The binder covers a mostly helical surface on the small subunit of 3-isopropylmalate/(R)-2-methylmalate dehydratase from Burkholderiales. Phenylalanine, leucine, isoleucine and methionine side chains make much of this surface hydrophobic, with arginines and a few polar loop residues alongside.

The target sequence is: MTVQTTLRGRAWKFEQDISSDQLISARHVFEFDPRLLSKHLLHELRPELAQQAKPGDVIVAGAHFAHGSNHSHPFLAMQALGVGLLCRSLSRGPFRLAIFMGVPLLQASDEVIAAIEDGQQLEIDFRQGRVINLSTGASMQAEPLSPFLQEIVQAGGGMGFIESRLINK

The starting design, an 87-residue minibinder, is: DDDDEDEEEANQLFKLFVELVIRFFGDDVDSEELKKILKKMQKKYKKLYKKNKNRKFLRIFPIKAVDELVDEFDDDDDDDDDDDDDR

Here is the predicted structure of the unmutated complex.
Amino acid sequence: MTVQTTLRGRAWKFEQDISSDQLISARHVFEFDPRLLSKHLLHELRPELAQQAKPGDVIVAGAHFAHGSNHSHPFLAMQALGVGLLCRSLSRGPFRLAIFMGVPLLQASDEVIAAIEDGQQLEIDFRQGRVINLSTGASMQAEPLSPFLQEIVQAGGGMGFIESRLINK
Amino acid sequence: DDDDEDEEEANQLFKLFVELVIRFFGDDVDSEELKKILKKMQKKYKKLYKKNKNRKFLRIFPIKAVDELVDEFDDDDDDDDDDDDDR
Repeated sequence: MTVQTTLRGRAWKFEQDISSDQLISARHVFEFDPRLLSKHLLHELRPELAQQAKPGDVIVAGAHFAHGSNHSHPFLAMQALGVGLLCRSLSRGPFRLAIFMGVPLLQASDEVIAAIEDGQQLEIDFRQGRVINLSTGASMQAEPLSPFLQEIVQAGGGMGFIESRLINK
Repeated sequence: DDDDEDEEEANQLFKLFVELVIRFFGDDVDSEELKKILKKMQKKYKKLYKKNKNRKFLRIFPIKAVDELVDEFDDDDDDDDDDDDDR
């Protein structure tokens, strides 16, 4: 599975403190099919996202993204939709879950997040950490993932990374 | 028998999964401790598989294992982060 290092799509803008349960309701805790989970992503806050998001779109959010219960489900849903994540912060747990599920991810400053409005077009180079707001012309920088973590995301997540190493051996 | 071939494939993937998890958690947790925890999880999961004959458990285990490891070793938000959010 080849994942592009650059995403180009619509920004879906949210606030800070979006919990794991707000991303995917705990009622779906026994569902592990990413395609089925994707239909429920952010259902309470933005029900149209699951229906309208296209590969290359980016969830843009504030601090403490996916806080609370440790669930892979939101990131499985994001993977199925082909959306990336640009947020002010998330804790180590959600960060690792996002990487393991193959979600392209950057953490950025408040200034970068504030420079993006809902519906604007972005181009994000996750390898270099470059964020371009195509709607405004702004070019901004975020901290890129380490080379190891980038390799995992580009393989489609931890399991994809494992499978790629089997093929290359 | 298809069950035997699937179990052997799952064991090979599990060994690689353990190697990846050790690298992914880095120096945050002792590698022997991670191996012991993952082996206990695998044994428990295999018993549930044999009892229920549900092949779905073999494909779900790596996802559940990562969730549990993150909960065990990365979740230090019991007091500190909650206090910051009390605005």

The binder's first helix lays L16, F17, L20 and F24 across target residues including F100, F148 and I162. Its third helix reaches target F32, L76 and M101 through I63, while the loop residues D28 and D74 pair with target arginines. All structures and outcomes here are computed, with nothing measured in the laboratory. Each step mutates the parent, the best design so far, and is compared with it.

Step 1 makes L13I and F25D, and computed binding goes down sharply. Binder L13 only grazes target I162 and L166, while F25 rests against target R96. The variant has no reliable pose, so its new contacts are unknown. An aspartate might seem a natural partner for arginine, but it gives up the broad ring that can lie along that side chain. That may be the cost, although branching at position 13 could also strain the helix.

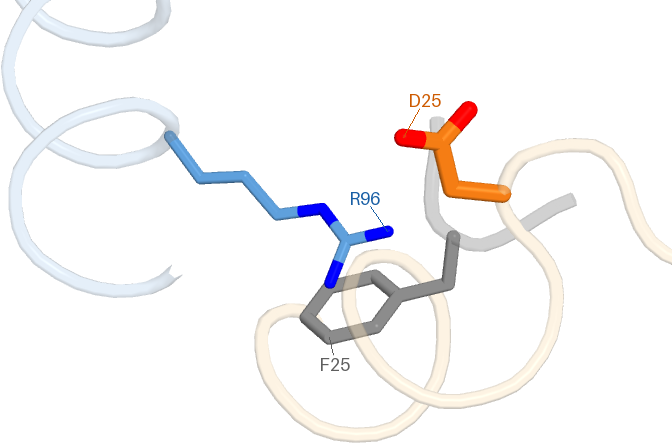
F25D near target R96, with the variant laid onto the parent's pose, the old side chain gray, the new one orange and the target blue. Dashes in these pictures mark polar contacts in a single prediction; the text follows the consensus of the predictions, so the two can differ.

Step 2 combines Q12E and D74F for a large predicted gain. Binder Q12 has no consistent partner, whereas E12 lies against target L166 and K169 and forms a salt bridge with the lysine. F74 loses the aspartate's salt bridge to target R96 but still covers R92, G93 and R96. Glycine leaves room for a ring, and the flanking arginines offer surfaces to lean on. Elsewhere, binder D77 pairs with target R92, and binder R23 no longer sits close to the like-charged target R165. Either mutation could be responsible, and both pass into the new parent.

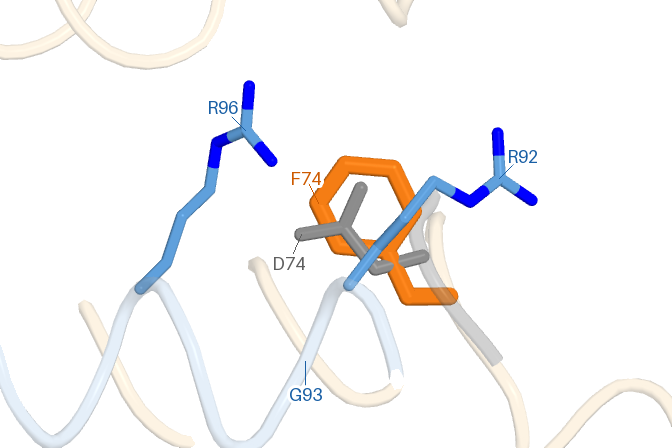
D74F beside target R92, G93 and R96.

In step 3, L16Q with F25Q is expected to hurt badly. In the parent, binder L16 contacts target I162 and L166, and F25 contacts R96. No dependable pose emerges for the variant. Both mutations put a polar amide in place of a hydrophobic group, which plausibly weakens the first helix's hold. Both replacements of F25 so far accompany large losses, though neither comes alone.

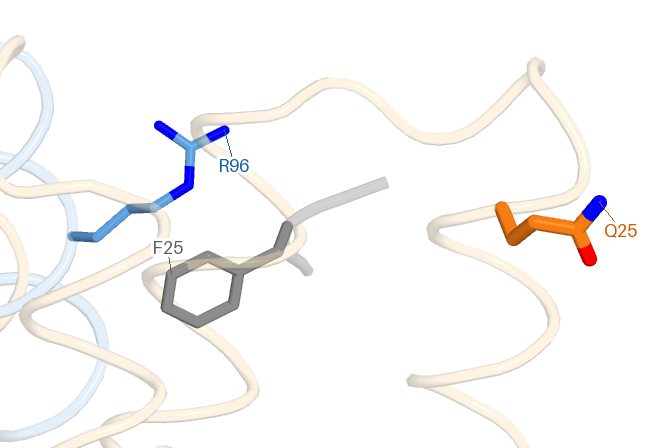
F25Q near target R96, with the variant laid onto the parent's pose.

Step 4, I63L and F74L, brings a large predicted loss. Binder L63 keeps target F32 and M101 but loses L76. L74 touches the same target R92, G93 and R96 as the ring, while binder D76 replaces D77 as the partner of R92. Both swaps preserve hydrophobicity, so shape is the likely issue: leucine branches differently from isoleucine and lacks the flat face of phenylalanine.

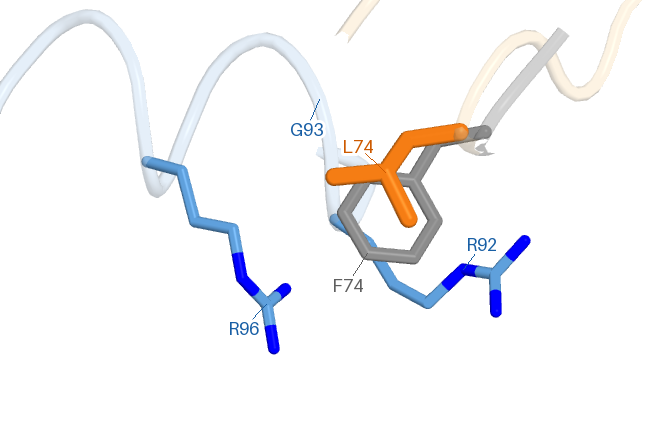
F74L against target R92, G93 and R96.

With E12P and F17M in step 5, computed binding falls steeply. The variant cannot be placed with confidence. Proline removes the charge that pairs with target K169 and, lacking a backbone amide hydrogen, probably disturbs the first helix. Methionine substitutes a flexible chain for the ring that sits on target F100 and I162.

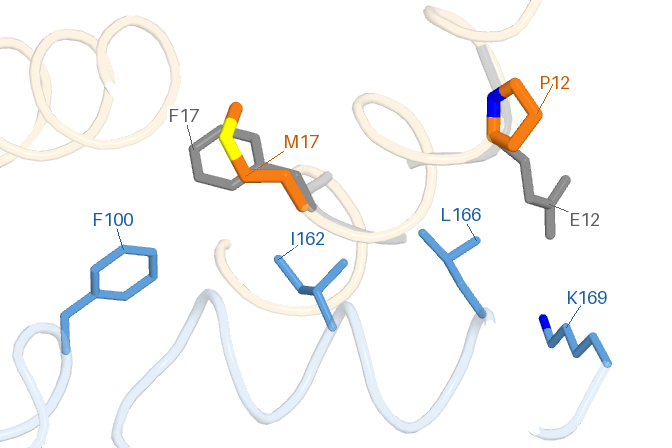
E12P and F17M with target F100, I162, L166 and K169.

Step 6 tries D28L and I60T, and the predicted loss is large. Binder L28 lies against target R92 and R96 but cannot keep the aspartate's salt bridge to R96, which binder D27 takes up. The smaller, more polar T60 loses hold of target F32. Binder F74 also slips off R96, and D77 parts from R92. The damage seems to be spread over both the arginine patch and the contact with F32.

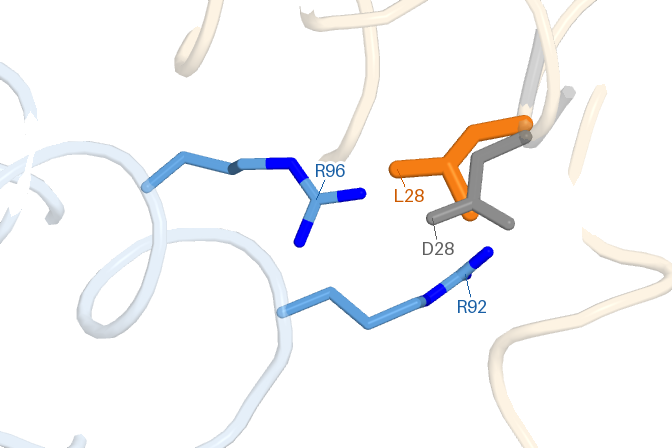
D28L beside target R92 and R96.

Step 7 introduces F17Y and P62F, and computed binding goes up. Binder Y17 keeps target F100 and I162, and F62 meets target M159 as the proline does. New contacts appear from binder E9 to target L166 and from binder L13 to target I162. The unchanged partners at the mutated sites explain little, but phenylalanine offers methionine more surface, and removing proline may steady the third helix. Both mutations join the parent.

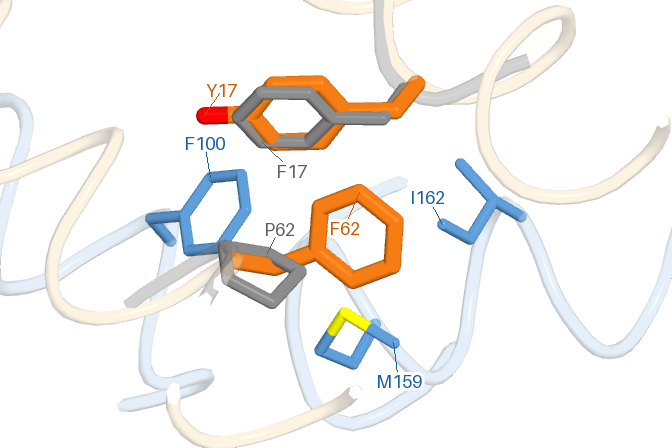
F17Y and P62F with target F100, M159 and I162.

E9D and D85E, in step 8, leave computed binding about level. The shorter binder D9 scarcely reaches target L166, while binder L13 picks up target E163. Position 85, in the acidic tail, has no steady partner in either form. The contact made by E9 looks dispensable, and the parent stays.

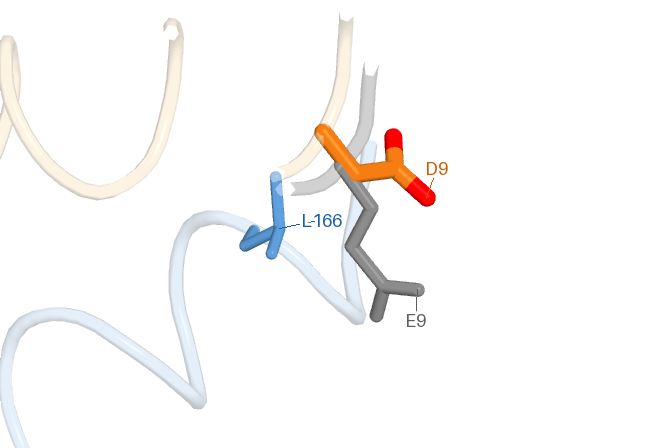
E9D near target L166.

Step 9, D80K with D82A, makes no appreciable difference to the prediction. Neither tail position holds on to the target before or after. Reversing one charge and removing another probably matters little this far from the interface.

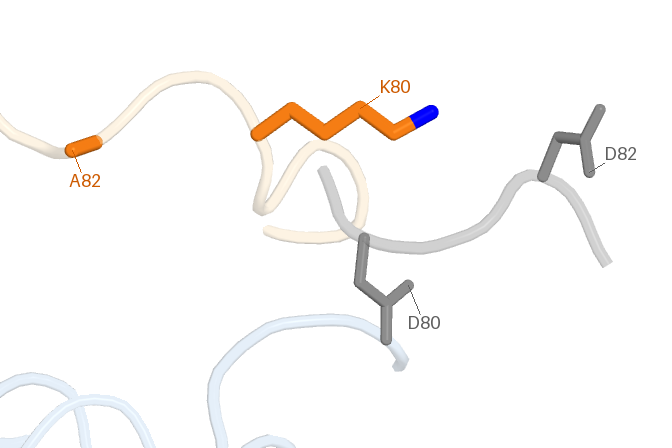
D80K and D82A, with the old binder laid onto the new pose and no target residue close enough to draw.

For D76N and D77S in step 10, predicted binding is essentially unchanged. Binder N76 gains contact with target G68 and a hydrogen bond to its backbone, where the aspartate has none. D77, by now only brushing target S91 and R92, loses even that as serine. A hydrogen bond on an exposed loop may do little more than replace one to water. Neither mutation is kept.

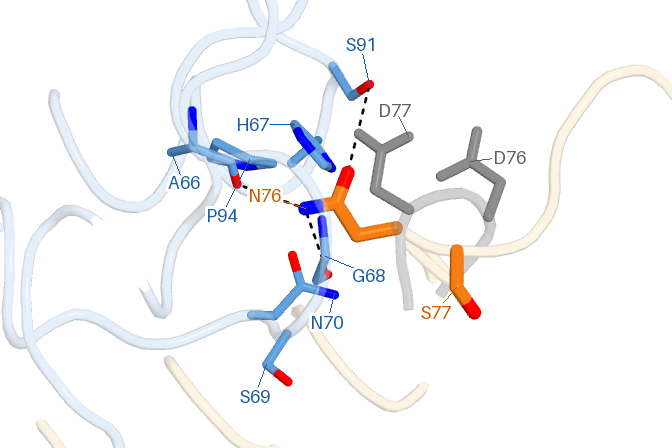
D76N and D77S near target residues including G68, N70 and S91, with the old binder laid onto the new pose.

Step 11 pairs L20F with F62L and yields neither a predicted gain nor a loss. Binder F20 keeps target F148, I152, G158, F161 and I162 and adds F100, while L62 stays on M159. However, binder L13 and L16 lose target I162, and Y17 loses F100. The larger ring seems to fit by taking over surface from its neighbours, and the parent is retained.

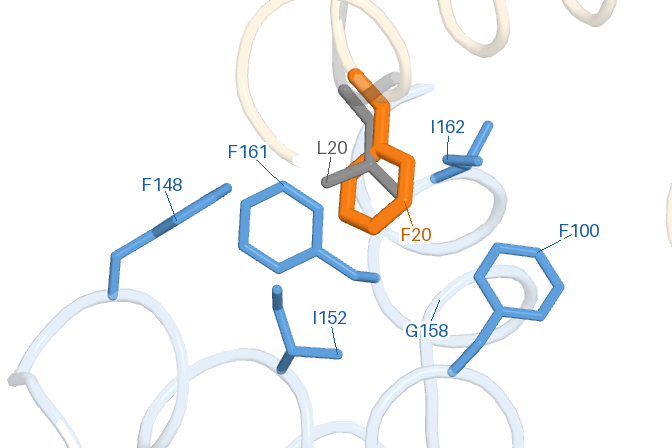
L20F among target F100, F148, I152, G158, F161 and I162.

In step 12, Y17F and D78F hold computed binding roughly steady. Binder F17 keeps target F100 but loses I162. F78 settles against target H67, where the aspartate only skims G68 and N70. Unless these effects cancel, the tyrosine hydroxyl adds little, which hints that P62F matters more in step 7. The parent keeps Y17 and D78.

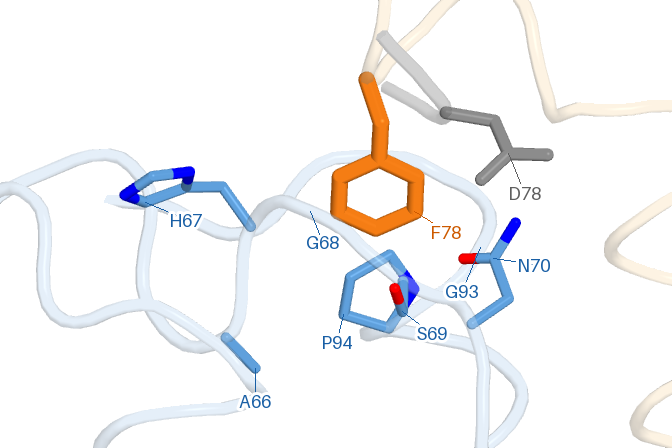
D78F beside the target loop containing H67, G68 and N70.

Step 13 makes L13M and D78A, with no clear predicted effect. Binder M13 touches target L166 in place of I162, and A78 gives up the aspartate's faint loop contacts. One hydrophobic contact apparently substitutes for another, and the parent is unchanged.

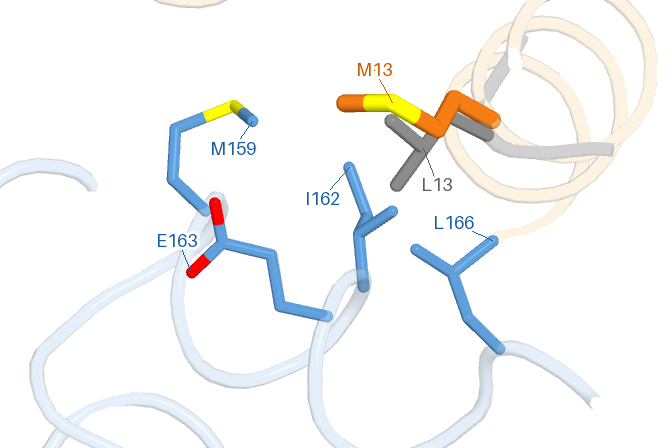
L13M near target M159, I162, E163 and L166.

Step 14, L13E with F24Y, is expected to hurt. Binder E13 shifts from target I162 to L166, bringing a charge to a nonpolar surface. Y24 keeps target R96, I99, F100 and L149 and adds a hydrogen bond to the backbone of R96, but loses I152. The hydroxyl may draw the ring out of its best fit. Even with a new salt bridge from binder K56 to target D33, the extra polar contacts do not appear to repay the disturbed packing.

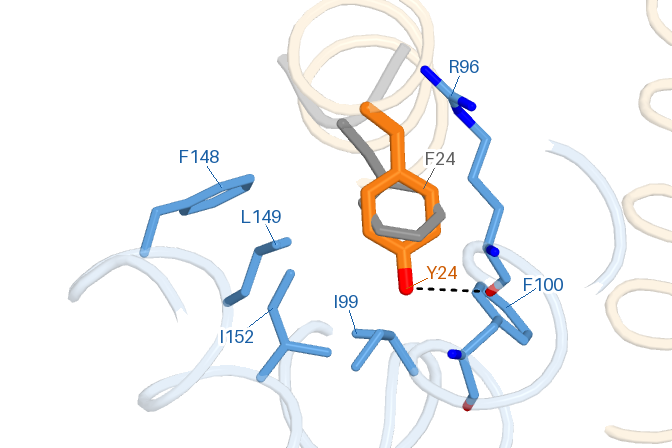
F24Y among target R96, I99, F100, F148, L149 and I152.

Computed binding goes down with D28L and D71E in step 15. Binder L28 loses the salt bridge to target R96 and hardly reaches that residue. Binder D71 hydrogen bonds to target N70, but the longer glutamate only brushes it. Each mutation removes a polar link, so either could account for the drop.

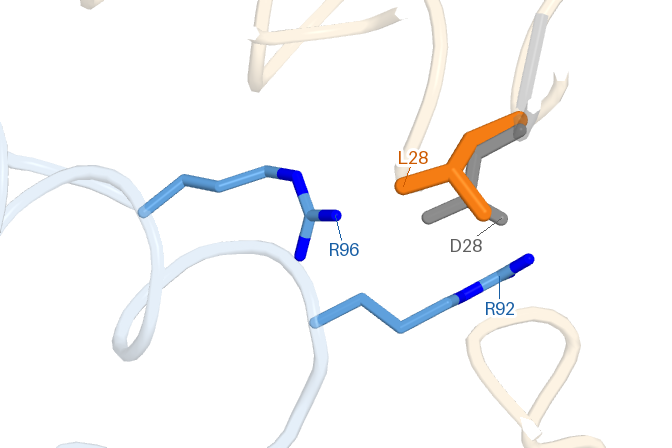
D28L near target R92 and R96.

Step 16 combines D28V and F62M for a predicted loss. Binder M62 still meets target M159, whereas V28 makes only a glancing contact with R96. Binder D27 again supplies a substitute salt bridge, without rescuing the result. Every variant lacking D28 fares worse, which suggests that this aspartate matters, although a second mutation is always present.

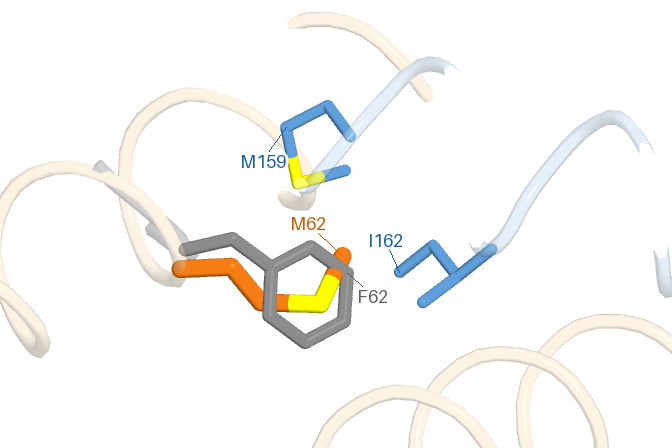
F62M beside target M159 and I162.

R23W and I63Y, in step 17, produce a large predicted loss. Binder W23 contacts target F148, as the arginine does. Y63 keeps target L76 and M101 and reaches P34 and M159, but leaves F32. Meanwhile binder L20 gains target F100 and loses F148 and I152. The bulky rings probably shift the binder out of its close fit, and it is unclear which does more harm.

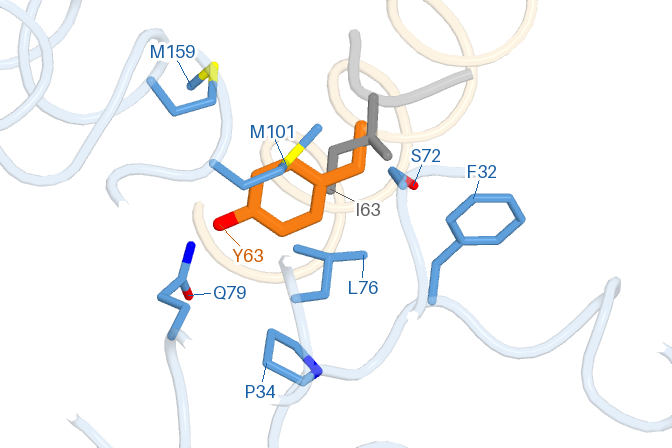
I63Y among target residues including F32, P34, L76, M101 and M159.

Step 18 makes D80S and D85T, and computed binding stays about the same. Neither position engages the target in either form. Binder D78 gains a hydrogen bond to the backbone of target G68, with no evident benefit, so the parent stands.

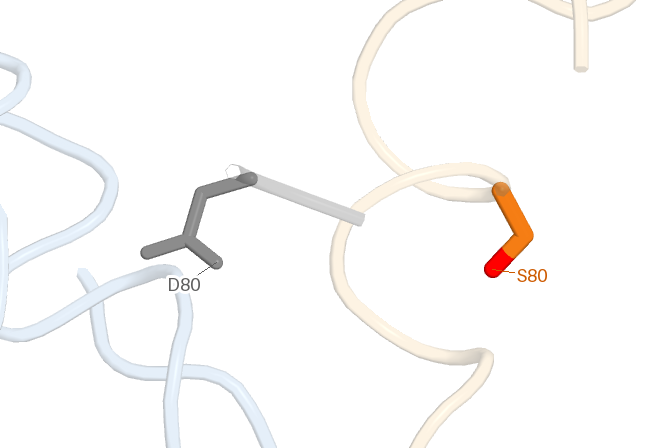
D80S, with the old binder laid onto the new pose and no target residue close enough to draw.

The best design overall is the one from step 7, carrying Q12E, F17Y, P62F and D74F. Its interface is modelled with confidence, and its predicted binding is far better than that of the starting design.

Its sequence is: DDDDEDEEEANELFKLYVELVIRFFGDDVDSEELKKILKKMQKKYKKLYKKNKNRKFLRIFFIKAVDELVDEFFDDDDDDDDDDDDR

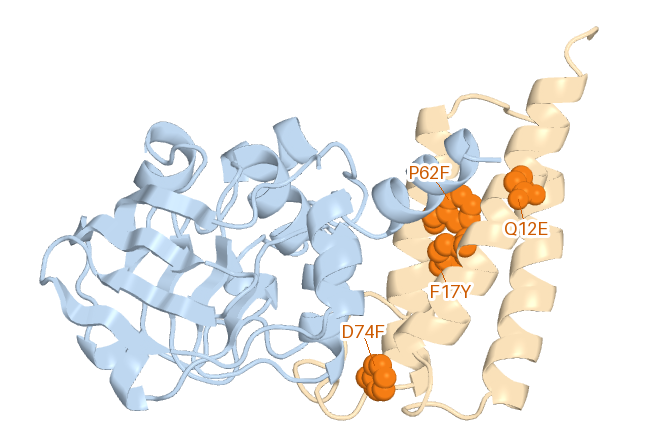
The final complex, with the target pale blue, the binder pale orange and the side chains that differ from the start as orange spheres.

For this target, the predictions favor a closely fitted hydrophobic core with charged partners at its rim. On the binder's first helix, that means leucine at 16 against target I162 and L166, an aromatic ring at 17 on F100, leucine or phenylalanine at 20, and phenylalanine at 24 among I99, F100, L149 and I152. On the third helix, they favor isoleucines at 60 and 63 against target F32, with 63 also reaching L76 and M101, and a sizeable hydrophobic residue at 62 on M159. Binder V66, D67 and V70 also line the interface but are untested.

Around the target's arginines, the preferred designs keep rings at binder positions 25 and 74 and an aspartate at 28 for R96. Binder E12 complements target K169, and binder D71 suits target N70. Because the mutations come in pairs, these individual preferences remain inferences. The predictions argue against polar groups in the hydrophobic core, proline within the first helix, reshaping position 63 and removing the charge at 28, and they show no reward for the extra contacts tried in the acidic tail.